# Mutating a minibinder against cation tolerance protein CutA

Target, CutA: MTMLFILTMVPKGKSDELSRKIVEEKLAGCSLIVNLQDSKFFWEGKLTHEKEDLIIFKTLEKNSEKIFKRIKELHPYETPFIGQIKLDKTNTEYENWLREVIG

Starting binder: NLSPELVAEIARIIAAEFFDADEIKITSDVEPDGDDVIVTAVAVVTKGDDVTTLHFEMRAPKNGPRRK

In silico complex, binder last:
């Protein structure tokens, strides 16, 4: 069973509720919120600057489908960025802790 | 817009926050999938003698997000 980071980006100030619900529902063991100073992306053919927060969830592969679906439901964007990161070498002790928290 | 530059920024954040890393090396690939863009990447994160490999799979709409 593999540890995952699941990531998404929300408008600045919109991260607390989404991150709280995901962790409270035990879909992730914890979350980290990172304030991005300047996010640049194209929006409908135009370069756009947005102030966004990055949310990083630590979870397990078994939860990947559930957390993905739930993030989409709760997300302030209709078509959100959602990413995942798998780790090859894992800290077994941390994975055991995460399993206990998530269940 | 999901891009290799954004993935590199995310990788550097993770390397710093979760691994206290000395070095990170990242390679990425971008592939369209319908209305989405998929970015895959491999980041090799080094802290002293410890090496961790991160496998990124990121999906975003080609034209950026829409607010609800």
């Amino acid at each position: 069973m593999t540890m995952l980071f699941i990531l998404t980006m929300v408008p600045k100030g919109k991260s607390d509720e989404l991150s709280r619900k995901i962790v409270e529902e035990k879909l992730a063991g914890c979350s980290l919120i990172v304030n991005l100073q300047d996010s640049k992306f194209f929006w409908e053919g135009k370069l756009t600057h947005e102030k966004e927060d990055l949310i990083i969830f630590k979870t397990l592969e078994k939860n990947s489908e559930k957390i993905f679906k739930r993030i989409k439901e709760l997300h302030p964007y209709e078509t959100p960025f959602i990413g995942q990161i798998k780790l090859d070498k894992t800290n077994t002790e941390y994975e055991n802790w995460l399993r206990e928290v998530i269940g | 817009n999901l891009s290799p530059e954004l993935v590199a920024e995310i990788a550097r954040i993770i390397a710093a926050e979760f691994f206290d890393a000395d070095e990170i090396k990242i390679t990425s690939d971008v592939e369209p999938d319908g209305d989405d863009v998929i970015v895959t990447a491999v980041a090799v994160v080094t802290k002293g003698d410890d090496v961790t490999t991160l496998h990124f799979e990121m999906r975003a709409p080609k034209n950026g997000p829409r607010r609800k």

None of these binders has been made or assayed; all structures and binding outcomes are computed predictions.

## 1. I24V and M58F

Q: How would binding shift if the starting binder took on I24V and M58F?

A: It would probably strengthen. On binder strand 3, M58 packs against target L7, F81, G83 and I85; F58 trades L7 for Q84. A flat ring may suit this largely nonpolar patch, though I24V, away from the interface, could contribute. This candidate becomes the template, the best design so far.

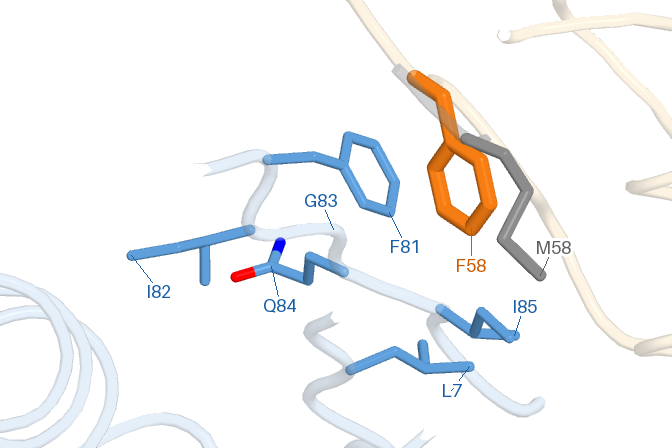
M58F beside target L7, F81, G83, Q84 and I85, with the old side chain gray, the new one orange and target residues blue. Each close-up shows one of several predicted models, with close polar atoms joined by dashes; the discussion ignores those that don't recur across predictions.

## 2. I14Y, T52N and R66Y

Q: What is the predicted net effect of adding I14Y, T52N and R66Y to the template?

A: A large loss, with no reliable bound structure. In the template, helix residue I14 touches target F5, T52 touches target L87 and K89, and loop residue R66 hydrogen-bonds to target T79 through its backbone. Tyrosine may crowd position 14, but no mutation can be singled out.

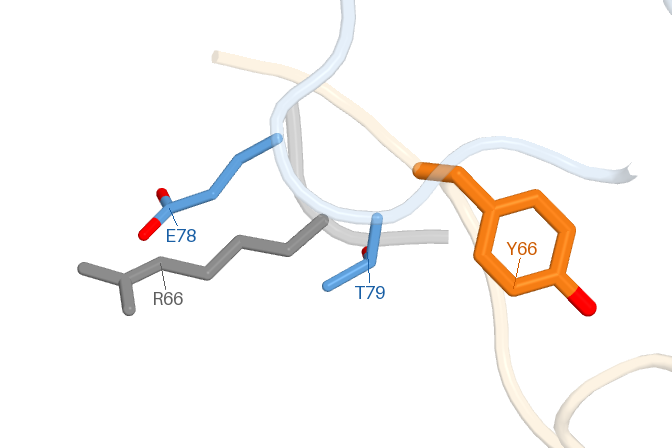
R66Y, overlaid on the template's pose, near target E78 and T79.

## 3. F19L and F58L

Q: Is the F19L/F58L candidate expected to retain, exceed or fall short of the template's binding?

A: It falls short. Binder F19 rests on target F5, whereas L19 finds no lasting partner. L58 keeps target F81 and G83 and reaches L7, but gives up Q84 and I85. Smaller side chains plausibly cover less surface, and either mutation could be responsible.

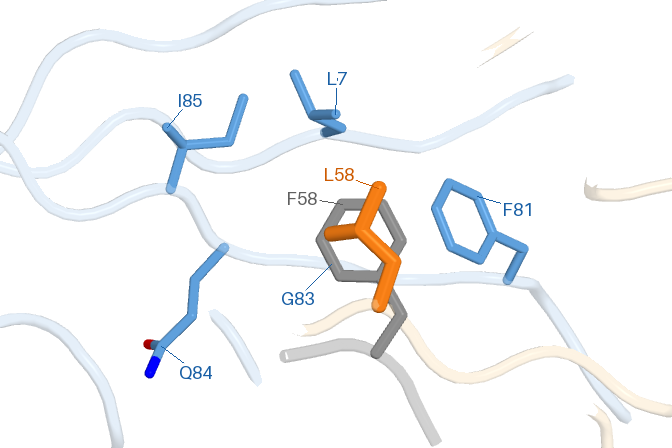
F58L with target L7, F81, G83, Q84 and I85.

## 4. F18E, F19M and V51M

Q: For predicted binding, is the F18E/F19M/V51M candidate an upgrade or a downgrade?

A: A downgrade. Helix residue F18 lies against target F5, L32, I56 and K58. E18 keeps F5 and forms a salt bridge with K58, but loses L32 and I56. M19 leaves target F5, and M51 lacks V51's backbone hydrogen bond to target T90. The new charge pair apparently cannot offset these combined losses.

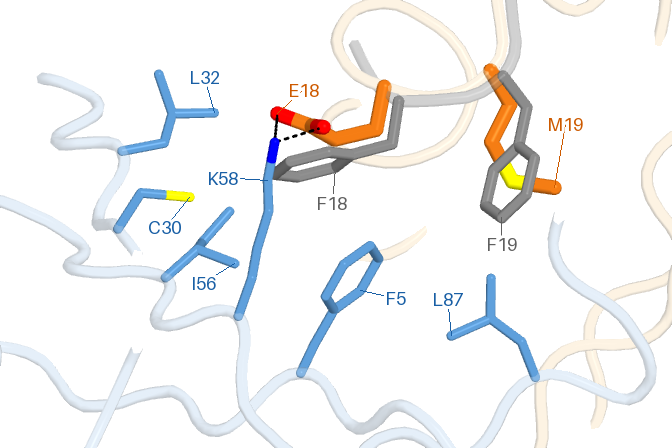
F18E and F19M near target F5, L32, I56, K58 and L87.

## 5. D49N and F56N

Q: How would binding shift if the template took on D49N and F56N?

A: It would likely weaken sharply, and no dependable complex emerges. Binder loop residue D49 only grazes target N91, while F56 on strand 3 packs against target I85. A small polar amide is a poor partner for isoleucine, making F56N the likelier suspect.

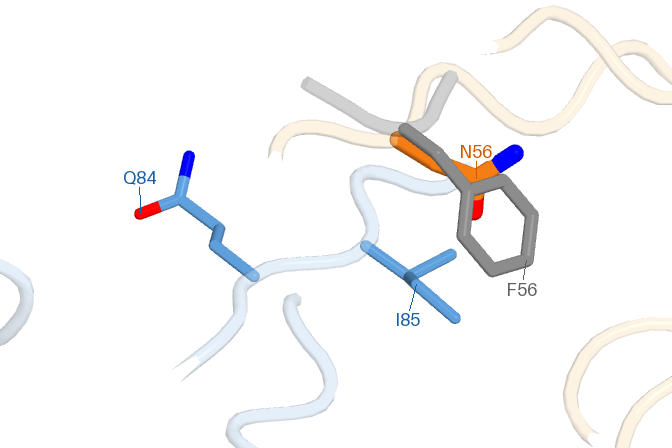
F56N beside target Q84 and I85.

## 6. I10V, F18R and E57S

Q: What net effect on binding is computed for I10V, F18R and E57S together?

A: A large loss, with the binder's placement uncertain. In the template, I10 touches target L7, F18 covers the patch around target F5, and E57 brushes target Q84. Arginine would bring positive charge beside target K58 and its nonpolar neighbours, a possible cause that remains entangled with the other mutations.

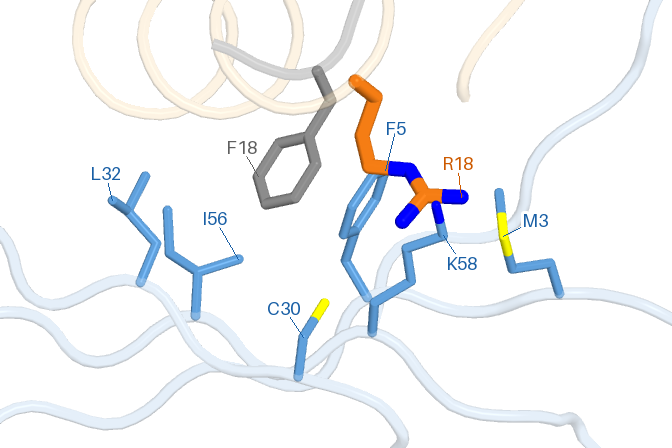
R18 of the F18R mutation, overlaid on the template's pose, near target F5, L32, I56 and K58.

## 7. D49N

Q: Does D49N alone retain, exceed or fall short of the template's predicted binding?

A: It roughly retains it, and the template stays. Where D49 skims target N91, N49 makes a hydrogen bond to it through the backbone, while binder T52 loses target K89. This neutral result points to F56N as the source of candidate 5's loss.

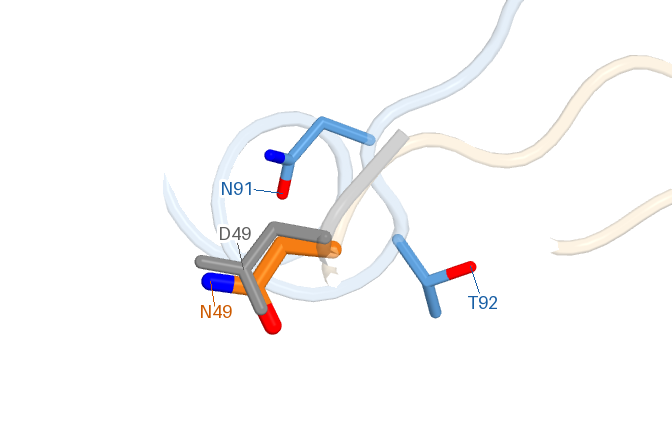
D49N beside target N91 and T92.

## 8. E9R, F56M and E57N

Q: Is the E9R/F56M/E57N candidate a modelled upgrade or downgrade?

A: An upgrade, and the new template. Helix position 9 goes from no stable contact to lightly touching target L36 and Q37. M56 preserves the packing on target I85, suggesting that this position needs nonpolar character more than a ring. N57 pairs its backbone with target Q84, which E57 only brushed. The credit cannot be divided.

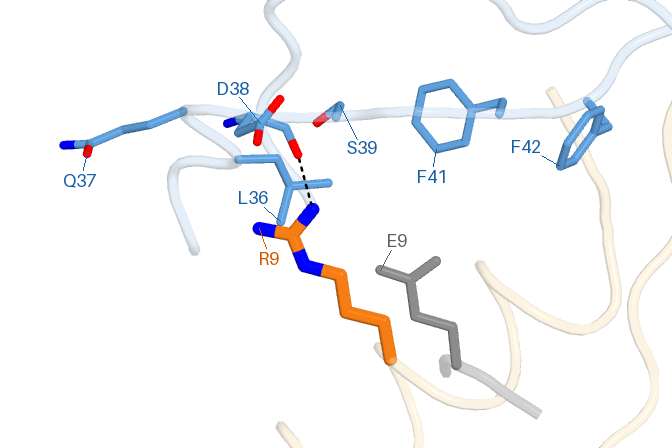
E9R near target L36, Q37, D38 and S39.

## 9. I10L and H55T

Q: How would binding shift with I10L and H55T?

A: It would probably weaken greatly. Binder I10 touches target L54, and L10 adds target L7 and F81. T55 keeps H55's backbone pairing with target K86 and adds a hydrogen bond to target D88. However, binder L6 loses target M9, T52 loses target L87, and T53 loses a backbone hydrogen bond to D88. The local gains may disturb the wider fit.

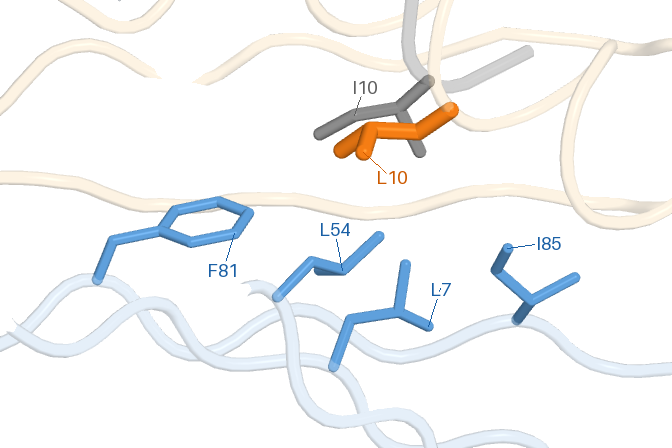
I10L among target L7, L54, F81 and I85.

## 10. I14V

Q: What is the expected net effect of I14V?

A: A net gain, so I14V joins the template. On the binder helix, I14 touches target F5, I56 and I85, while V14 keeps only F5. Binder L54 also loses target L87. The contacts do not explain the improvement; perhaps the shorter side chain lets the helix settle more comfortably.

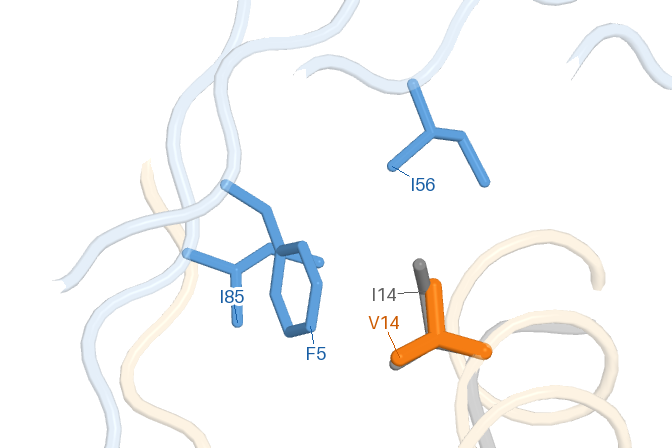
I14V with target F5, I56 and I85.

## 11. L6R, F18V and P32E

Q: Is the L6R/F18V/P32E candidate predicted to retain, exceed or fall short of the template's binding?

A: It falls short. Helix position 6 swaps packing on target M9 for a salt bridge with target E52. V18 keeps target F5 but loses F18's contacts with target L32, I56 and K58, a plausible cost of shrinking the side chain. Binder position 32 stays off the interface.

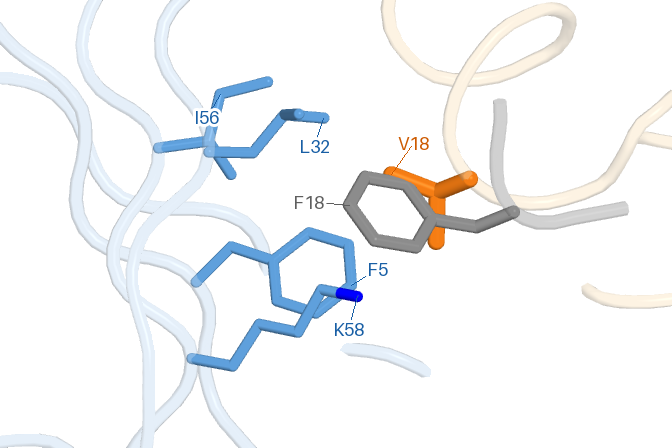
F18V near target F5, L32, I56 and K58.

## 12. F18V and V30A

Q: For computed binding, is the F18V/V30A candidate an upgrade or a downgrade?

A: A downgrade. V18 again reaches only target F5, and binder E17 again loses target L32. Position 30 on binder strand 1 has no steady contact before or after. F18V is common to this candidate and the previous one, suggesting that valine is too small for the patch.

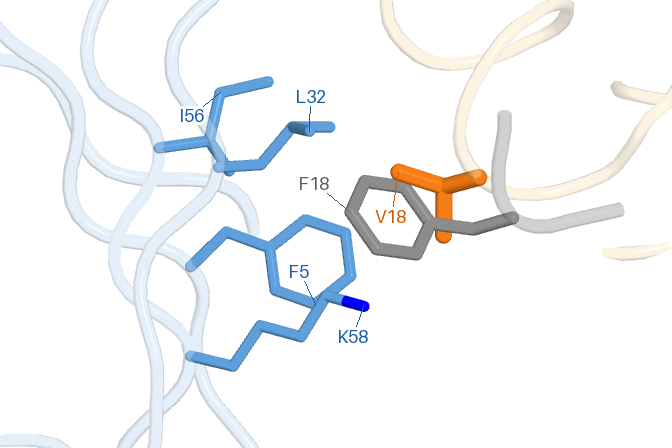
F18V with target F5, L32, I56 and K58.

## 13. F58R, P65K and R66D

Q: How would binding respond to F58R, P65K and R66D?

A: It would likely weaken severely, with no trustworthy docking. Binder F58 packs on target L7, F81, G83 and I85, P65 rests on target F41 and Y77, and R66 pairs its backbone with target E78. Placing charges against two largely nonpolar surfaces could be costly, though the mutations are not separated.

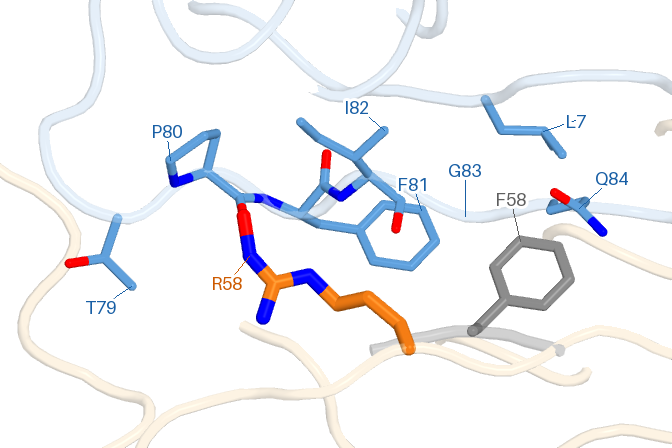
F58R near target L7, F81, G83 and Q84.

## 14. L6R and A41G

Q: What net effect is predicted for L6R with A41G?

A: Essentially none, so the template is unchanged. R6 keeps L6's packing on target M9, hydrogen-bonds to target S39 and forms a salt bridge with target E52. Position 41 on binder strand 2 stays clear of the target. The added polar bonds may merely repay the cost of shedding water. This tolerance also strengthens the case against F18V in candidate 11.

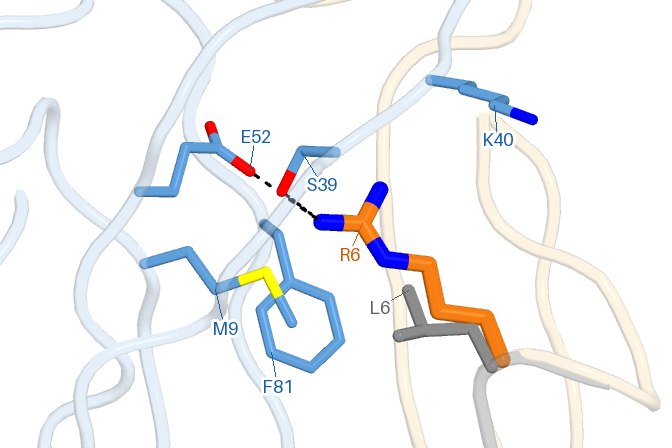
L6R with target M9, S39 and E52.

## 15. I38V and A41G

Q: Does the I38V/A41G candidate retain, exceed or fall short of the template's modelled binding?

A: It about retains it and is not carried forward. Both positions lie on binder strand 2, without lasting target contact in either form. Binder L54 gains target L87 while F58 loses target L7, with little apparent consequence.

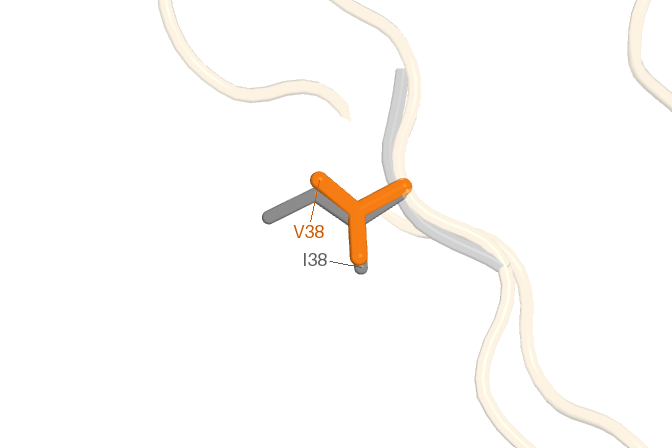
I38V, with no target residue close enough to be drawn.

## 16. I10W, T52Q and R67V

Q: Is the I10W/T52Q/R67V candidate an expected upgrade or downgrade?

A: A steep downgrade. W10 adds target L7 and M9 to I10's contacts with target L54 and F81. Q52 leaves target L87 and hydrogen-bonds to the backbone of target D88 and K89. V67, like R67, touches target Y77. Meanwhile, binder T53 and R59 lose backbone hydrogen bonds to target D88 and I82. Bulky tryptophan may pry the strands apart, but it is not tested alone.

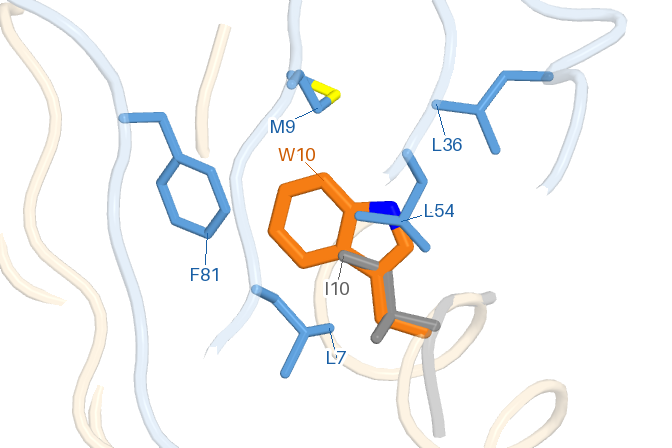
I10W among target L7, M9, L54 and F81.

## 17. L54F

Q: How would binding shift if the binder took on L54F?

A: It would probably weaken greatly. F54 keeps the strand's contact with target I85 and adds target L87. Yet binder V51 and T53 lose backbone hydrogen bonds to target K89 and D88, and T53 stops packing on D88. The ring seems to displace this end of the strand.

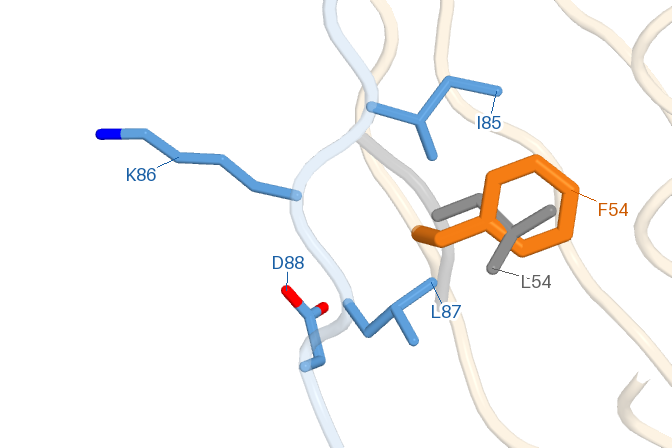
L54F beside target I85, K86, L87 and D88.

## 18. R59M

Q: What is the computed net effect of R59M?

A: No appreciable effect, and the template keeps R59. Both residues on binder strand 3 pair with target I82 through the backbone, which probably explains why the side chain matters little.

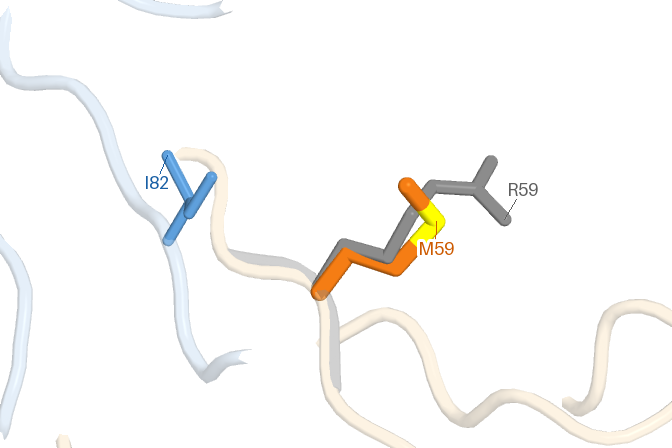
R59M beside target I82.

## 19. D29E

Q: Is D29E predicted to retain, exceed or fall short of the template's binding?

A: It roughly retains it and is not adopted. Position 29 on binder strand 1 has no steady target contact with either acid, so the extra length has little to act on.

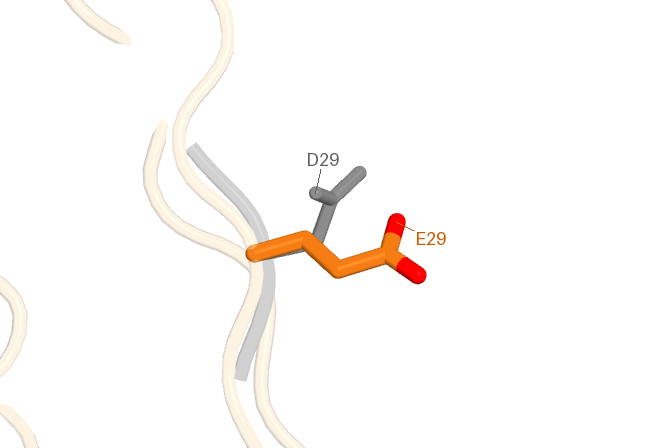
D29E, with no target residue near enough to be shown.

## What the predictions favor

The best design is candidate 10, carrying E9R, I14V, I24V, F56M, E57N and M58F. It has a confidently modelled interface and is predicted to bind far better than the starting binder.

Final binder: NLSPELVARIARIVAAEFFDADEVKITSDVEPDGDDVIVTAVAVVTKGDDVTTLHMNFRAPKNGPRRK

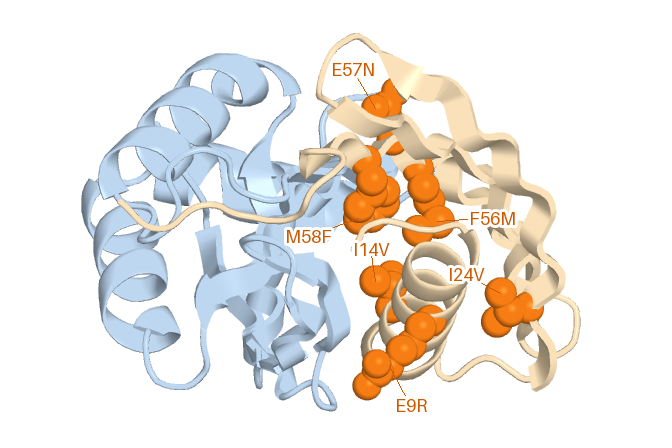
The final complex, with the target pale blue, the binder pale orange and side chains that differ from the start as orange spheres.

The predictions favor a binder strand whose T53, H55, N57 and R59 pair through the backbone with target D88, K86, Q84 and I82. Between them belong nonpolar side chains of suitable size: leucine at 54 and methionine or phenylalanine at 56 against target I85, and phenylalanine at 58 against target L7, F81, G83 and I85. The binder's tail extends the interface, with P65 and R67 on target Y77 and R66 paired with target E78.

On the binder helix, the favored choices are phenylalanine at 18 over target F5, L32, I56 and K58, and compact valine at 14. I10 and F19 are worth keeping, although their replacements are only tested alongside other mutations. Binder positions 6, 29, 38, 41, 49 and 59 tolerate the substitutions tried.

The predictions argue against small or charged residues at 18, asparagine at 56, charge at 58 and extra bulk at 54. Above all, they disfavor added contacts that come at the expense of the strand's backbone hydrogen bonds.